# Side-chain changes in a nanobody against tubulin-specific chaperone A

The target was tubulin-specific chaperone A from Saccharomycetales, a helical protein that assists β-tubulin folding. The site was a helical surface where tyrosines, leucines and a methionine lay among charged residues.

Target sequence: MAPSKLDIKVKALQRLLREKTYYAKELDKQQKHLDSMKAGEGDEYEIKKQSELVAESKRMIPELEKKIETHKMELRKILDEYKGDENTELARRLI

Starting nanobody (VHH): QVQLQESGGGLVQAGGSLRLSCAASGNPFRLRYMGWYRQAPGKEREFVAAIIGDSNTDYADSVKGRFTISRDNAKNTVYLQMNSLKPEDTAVYYCASSFGDYWGQGTQVTVSS

Folding the sequences together gives this model.
């Protein structure tokens, strides 16, 4: 059975939300690693490398949030026009 | 910046298997979420599989149980093992990185009956 337009968009949004959760956890790990290196008199070169990684990771979060908002807007439009008989409860909670 | 190169496509009989590879380079943080998409002629590109981090995977319903995504972090390579192939799996397969911002050029998979 071919997936509906609603189902496709819900699953795409769920994947983006899971991706955001993953990157938020990874950023936290990278920040804690950086803090540990600084507290433990870590190598200056390695501290600089870790700092750059943390900074790049921080820049990615707003990028992902924009994509999530775009997908939410598209899902809202689908729901506003929706006349089918699929359960829309999950979709309405995601927006 | 990320660069992705797919390989391993080809012609295979229905019921056969293929293994696709995606060689990746660039920002390692953007490579932690990798996926495969496919596009058949006249259709929109569709999600096939994703791997998040080392082992967290997700699959489209149409390929569950037949396709397996994996990665080798030492080689910066992501794989798609495709078993029990069907003619409807015929498509160009694309590797993609985080957020769908980076794509490879695609590799053709053709499944004959």
């Amino acid at each position: 059975m071919a997936p509906s337009k609603l189902d496709i968009k819900v699953k795409a949004l769920q994947r983006l939300l899971r991706e955001k959760t993953y990157y938020a956890k990874e950023l936290d790990k990278q920040q804690k690693h950086l803090d540990s290196m600084k507290a433990g008199e870590g190598d200056e070169y390695e501290i600089k490398k870790q700092s750059e990684l943390v900074a790049e990771s921080k820049r990615m979060i707003p990028e992902l949030e924009k994509k999530i908002e775009t997908h939410k807007m598209e899902l809202r439009k689908i729901l506003d026009e929706y006349k089918g008989d699929e359960n829309t409860e999950l979709a309405r909670r995601l927006i | 910046q990320v660069q992705l190169q797919e390989s391993g496509g080809g012609l295979v009989q229905a019921g056969g298997s293929l293994r696709l590879s995606c060689a990746a380079s660039g920002n390692p943080f953007r490579l932690r979420y990798m996926g495969w998409y496919r596009q058949a002629p006249g259709k929109e590109r569709e999600f096939v599989a994703a791997i998040i981090g080392d082992s967290n995977t997700d699959y489209a319903d149409s390929v569950k149980g037949r396709f397996t995504i994996s990665r080798d972090n030492a080689k910066n390579t992501v794989y798609l093992q495709m078993n029990s192939l069907k003619p409807e799996d015929t498509a160009v397969y694309y590797c993609a990185s985080s957020f769908g911002d980076y794509w490879g050029q695609g590799t053709q998979v053709t499944v004959s009956s």

All structures and binding effects here were computed, and none was measured. Numbering runs sequentially along each chain, without an antibody scheme. Each variant was compared with the parent, meaning the best design up to that point.

## Contacts across the CDRs

The first change was Phe29Lys in CDR1. The phenylalanine lay against target Tyr23, Glu26, Gln30, Ser57 and Met60, with its backbone hydrogen-bonded to Tyr23. Computed binding went down. The variant could not be placed reliably, but a charged amine probably suited this partly hydrophobic patch poorly.

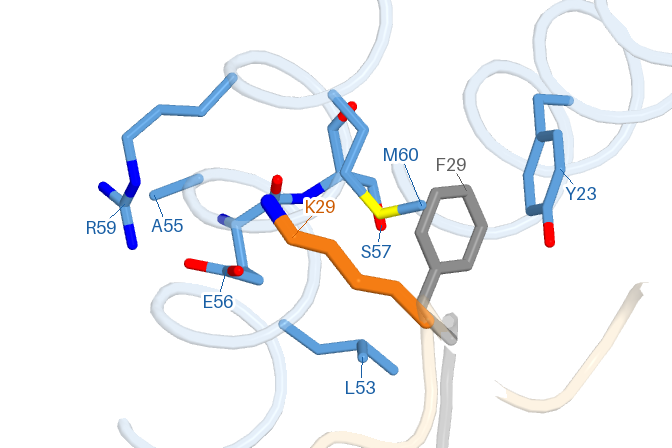
Phe29Lys laid onto the parent's pose near target Tyr23, Leu53 and Met60, with the old side chain gray, the new one orange and target residues blue. These views use one predicted model apiece and draw its polar contacts as dashes; some don't hold up in repeat predictions, and the text doesn't count them.

In CDR2, Asp58Tyr replaced the salt-bridge partner of target Arg18. It was predicted to bind worse. Its position on the target was uncertain, and losing the charge pair was the likely cost.

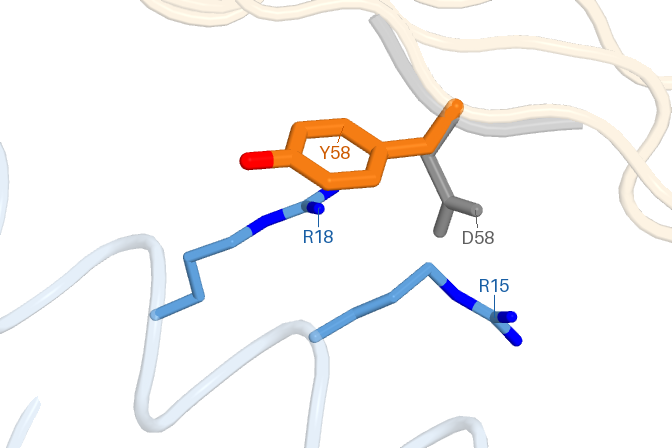
Asp58Tyr laid onto the parent's pose beside target Arg15 and Arg18.

Ser98 in CDR3 hydrogen-bonded to target Glu19, and the next variant was Ser98Arg. The calculation disfavored it and gave no dependable binding geometry. Although the charges were complementary, arginine may have been too long for this spot.

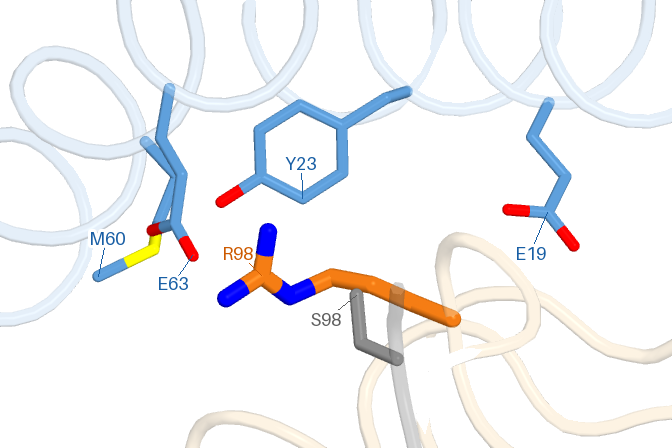
Ser98Arg with target Glu19, Tyr23, Met60 and Glu63.

## CDR1 and CDR2 around target Tyr22 and Tyr23

Tyr33Asn changed a CDR1 residue that rested on target Glu19 and Tyr23 and bonded to Tyr23 through its backbone. This variant outperformed the start in silico and became the parent. Asn33 touched both residues and hydrogen-bonded to Tyr23. Binder Ile52 gained contact with Glu19, while binder Phe99 lost its backbone bond to that glutamate. A small polar side chain probably fitted here more easily than a ring.

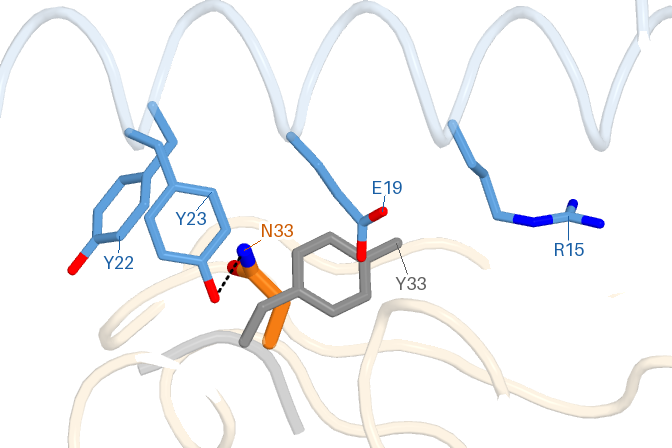
Tyr33Asn among target Arg15, Glu19, Tyr22 and Tyr23.

Asn33Phe then exchanged that asparagine, with its Glu19 and Tyr23 contacts, for a nonpolar ring. Predicted affinity decreased. No trustworthy arrangement emerged, though the result fitted a preference for something small and polar.

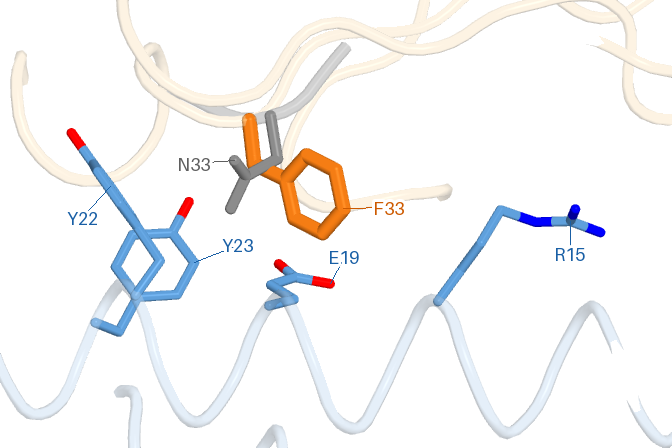
Asn33Phe with target Glu19, Tyr22 and Tyr23.

Gly53 in CDR2 only grazed target Tyr22. With Gly53Arg, computed binding dropped. The model could not settle on a placement, so crowding by the long side chain was only a guess.

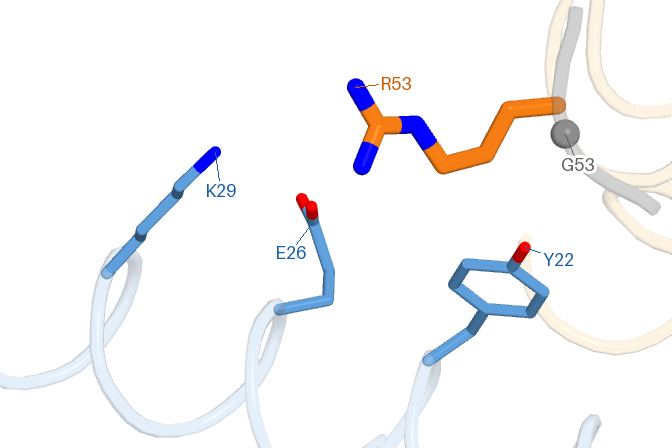
Gly53Arg near target Tyr22, Glu26 and Lys29.

Gly53Pro put a rigid residue at the same glancing contact. It underperformed in silico. Proline did lean on Tyr22, and binder Arg32 reached target Glu26, but Arg32 left Tyr23 and binder Ile52 left Glu19. Constraining the loop may have displaced its neighbors.

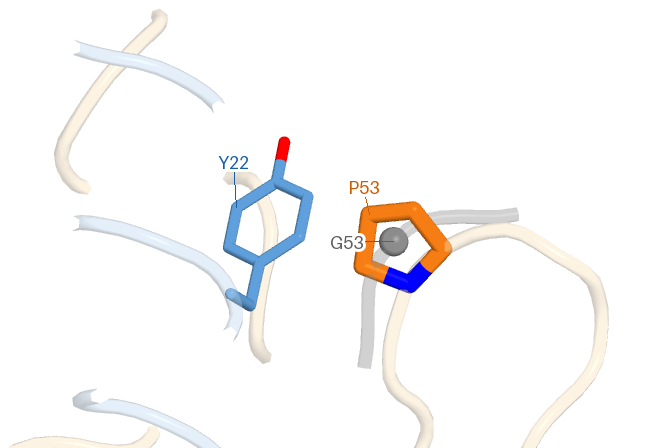
Gly53Pro beside target Tyr22.

Gly53Ser added only a small side chain next to Tyr22. It was predicted to bind worse as well. Serine met Tyr22, but binder Arg32 again lost Tyr23, suggesting that the loop needed glycine's small size or backbone freedom.

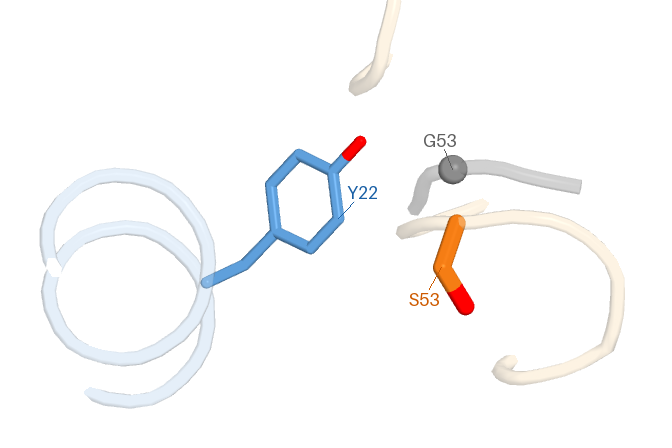
Gly53Ser beside target Tyr22.

## The Met60 patch and the neighboring helix

Arg30Gly removed a CDR1 side chain that lay on target Met60 and formed a salt bridge with Glu63. Predicted affinity fell, and the complex could not be modelled with confidence. Glycine presumably replaced neither the nonpolar stem nor the charged tip.

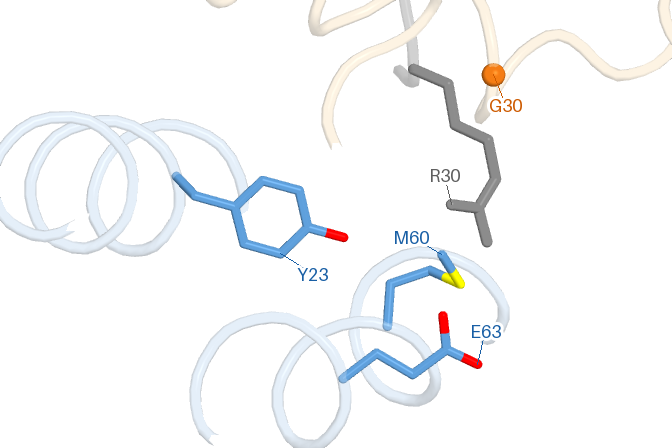
Arg30Gly with target Tyr23, Met60 and Glu63.

Phe99Pro altered the CDR3 ring that spanned target Tyr23, Met60, Leu64 and Lys67. Computed binding stayed about the same, and the parent was kept. Proline retained Tyr23 and Met60 as the nanobody shifted. Binder Leu31 took over the backbone bond to Tyr23 and touched Glu26 and Leu53, while binder Phe29 lost Tyr23 and Ser57. These gains may have offset the losses.

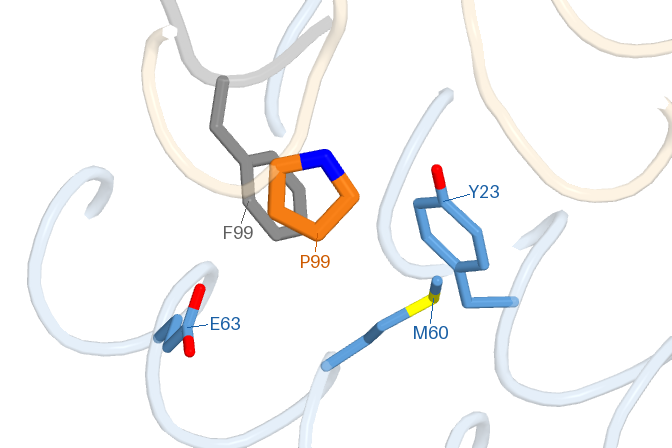
Phe99Pro near target Tyr23, Met60 and Glu63, with the parent laid onto the new pose.

Asn56Phe enlarged a CDR2 residue that just brushed target Arg18. The variant was disfavored by the calculation. With no reliable placement, the contacts offered no explanation.

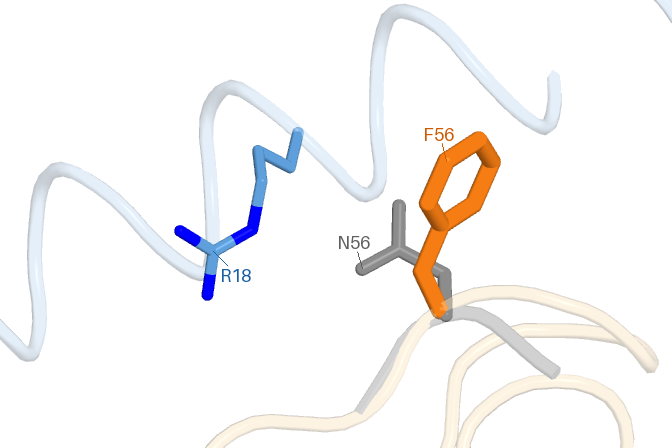
Asn56Phe laid onto the parent's pose beside target Arg18.

Asn33Arg returned to the asparagine that touched target Glu19 and bonded to Tyr23. Computed binding declined. Arginine formed a salt bridge with Glu19 but gave up Tyr23. Binder Phe29 also lost its backbone bond to Tyr23, and binder Arg32 came off both tyrosines. The added bulk apparently cost more than the charge pair returned.

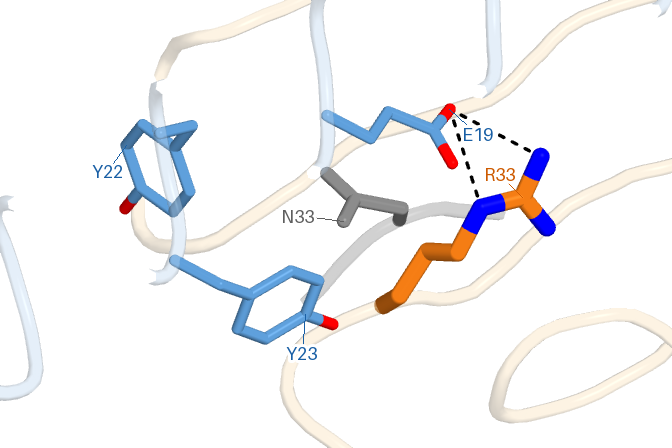
Asn33Arg with target Glu19, Tyr22 and Tyr23.

Phe29Leu trimmed the ring then touching target Tyr23, Gln30, Ser57 and Met60. It was predicted to bind better and was carried forward alongside Asn33. Leucine kept the backbone bond to Tyr23 and nestled against Leu53, Glu56 and Met60, while binder Phe99 regained its backbone bond to Glu19. Given the lysine result, the patch seemed to prefer a compact hydrophobic group.

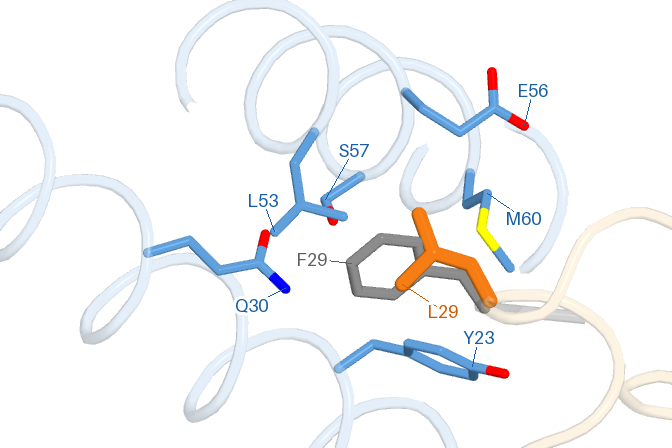
Phe29Leu among target Tyr23, Leu53, Glu56 and Met60.

## CDR3 between target Glu19 and Lys67

Phe99Arg replaced a residue that bonded to target Glu19 through its backbone and also contacted Tyr23, Met60, Leu64 and Lys67. It underperformed the parent in silico. Arginine gained a salt bridge with Glu63 and a backbone bond to Lys67, but abandoned Tyr23 and Met60. Binder Asn33 and Ser98 also lost Tyr23 and bonded to Glu19 instead. Since proline had kept Tyr23 and Met60 at no apparent cost, covering that pair was probably what mattered.

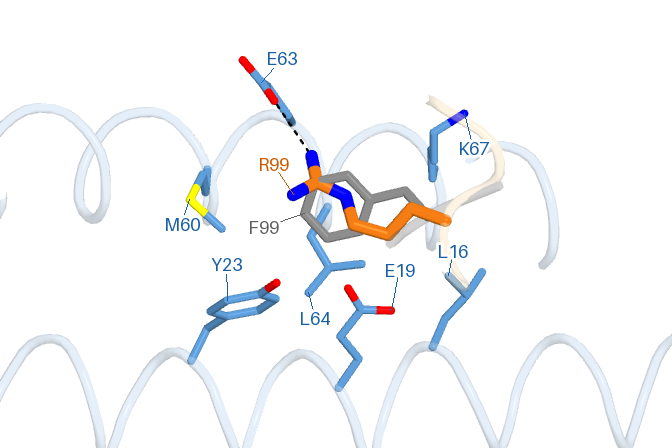
Phe99Arg with target Glu19, Tyr23, Met60, Glu63 and Lys67.

Asp101Ser removed a charge that paired with target Lys67 but sat near the like-charged Glu63. Predicted affinity was essentially unchanged, so Asp101 stayed. Serine hardly reached Lys67, and binder Phe99 lost its backbone bond to Glu19. Relief from repulsion may have balanced the lost attractions.

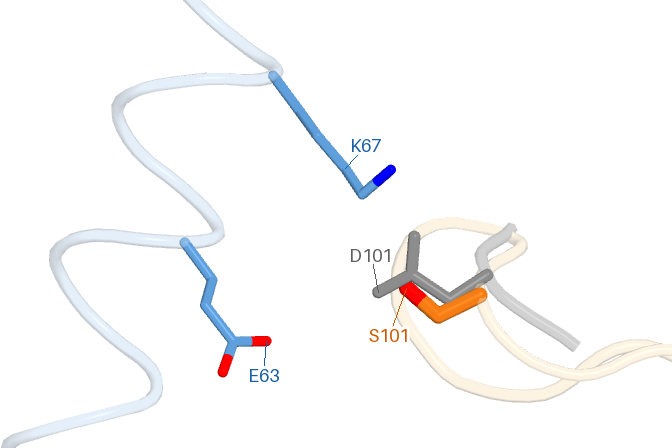
Asp101Ser near target Glu63 and Lys67.

Gly100Arg added a side chain where the glycine had no consistent target contact. Computed binding went up by a large margin, and this became the parent. Arg100 formed a salt bridge with target Glu19, while binder Asn33 gained a hydrogen bond to Glu19 and stopped resting against Tyr23. Unlike arginine at 33 or 98, this one could probably reach the glutamate without sacrificing an existing side-chain contact at its own position.

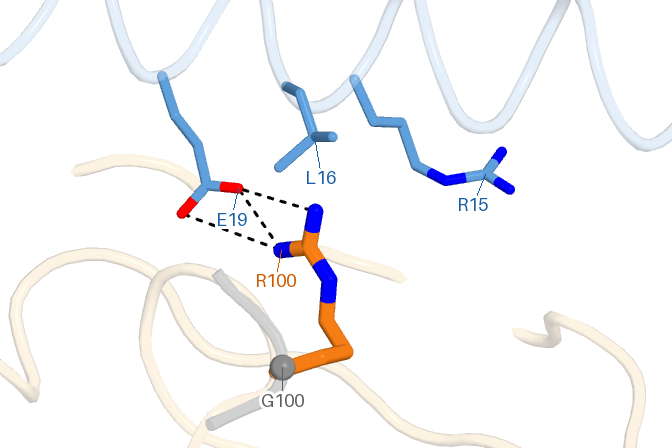
Gly100Arg with target Arg15, Leu16 and Glu19.

## CDR2 along target Tyr22

Asn56Tyr changed a residue that had no lasting target contact in this parent. It was predicted to bind far worse. The new ring met target Tyr22 and binder Ile52 touched Glu19, but binder Arg32 lost both tyrosines and binder Leu29 lost its backbone bond to Tyr23. As phenylalanine had also been disfavored here, a ring at 56 may have disturbed how CDR1 sat.

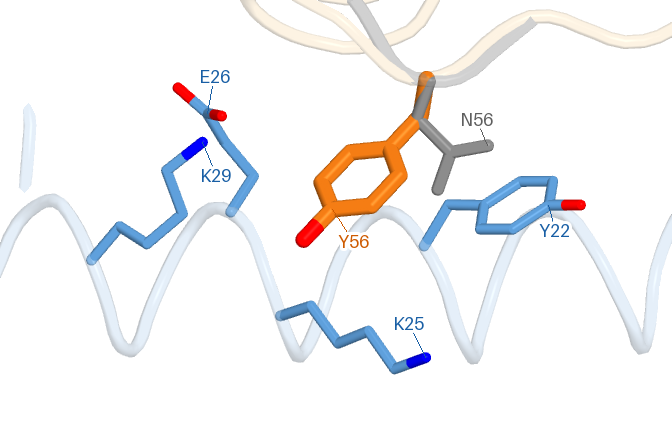
Asn56Tyr near target Tyr22, Lys25, Glu26 and Lys29, with the parent laid onto the new pose.

Gly53Tyr placed a ring where glycine skimmed target Tyr22. Predicted affinity decreased sharply. Tyrosine contacted target Glu26, and binder Asn56 reached Tyr22. However, binder Arg30 lost a salt bridge with Glu56, Arg32 left Tyr22, and Asn33 lost its bond to Glu19. Again, a side chain at 53 seemed to unsettle the binder's other contacts.

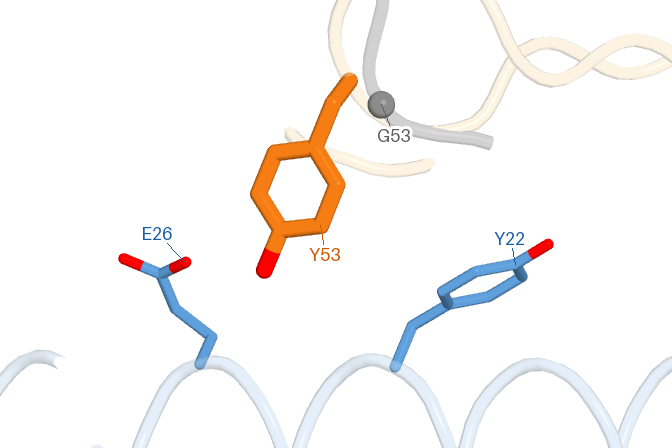
Gly53Tyr with target Tyr22 and Glu26.

## The whole interface

The best design was Phe29Leu/Tyr33Asn/Gly100Arg. It was predicted to bind far better than the start, with a confidently modelled interface.

Final sequence: QVQLQESGGGLVQAGGSLRLSCAASGNPLRLRNMGWYRQAPGKEREFVAAIIGDSNTDYADSVKGRFTISRDNAKNTVYLQMNSLKPEDTAVYYCASSFRDYWGQGTQVTVSS

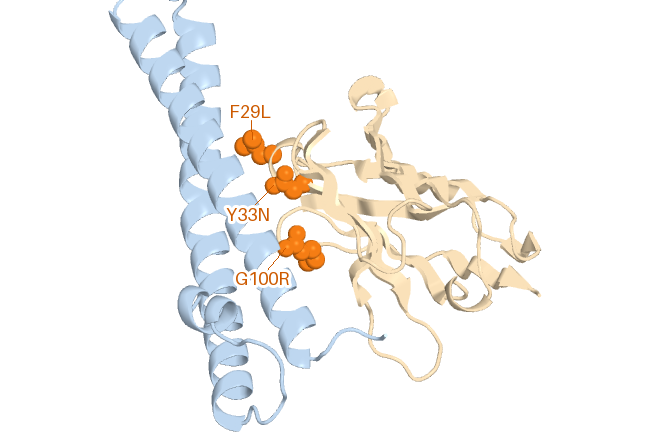
The final complex, with the target pale blue, the binder pale orange and the side chains changed from the start shown as orange spheres.

The predictions favored a binder centered on target Glu19, Tyr23 and Met60. Glu19 was best served by arginine at binder position 100 and a small hydrogen-bonding residue at 33. Serine at 98 bonded to Tyr23, and Arg32 lay across Tyr22 and Tyr23. The hydrophobic surface around Met60 suited leucine at 29 and a nonpolar residue at 99, either phenylalanine or, with a shifted pose, proline.

Around that center, the calculations favored keeping binder Arg30 opposite target Glu56 and Glu63, and binder Asp58 opposite Arg18. Binder Asp101 appeared dispensable. The framework contacts, binder Phe47 with target Arg15 and binder Asp61 with target Lys11, were never varied.

The predictions argued against lysine at 29, bulky residues at 33, arginine at 98 or 99, aromatic rings at 56, and every replacement tried for Gly53. A new contact was generally disfavored when it came at the cost of CDR1's hold on the target's two tyrosines.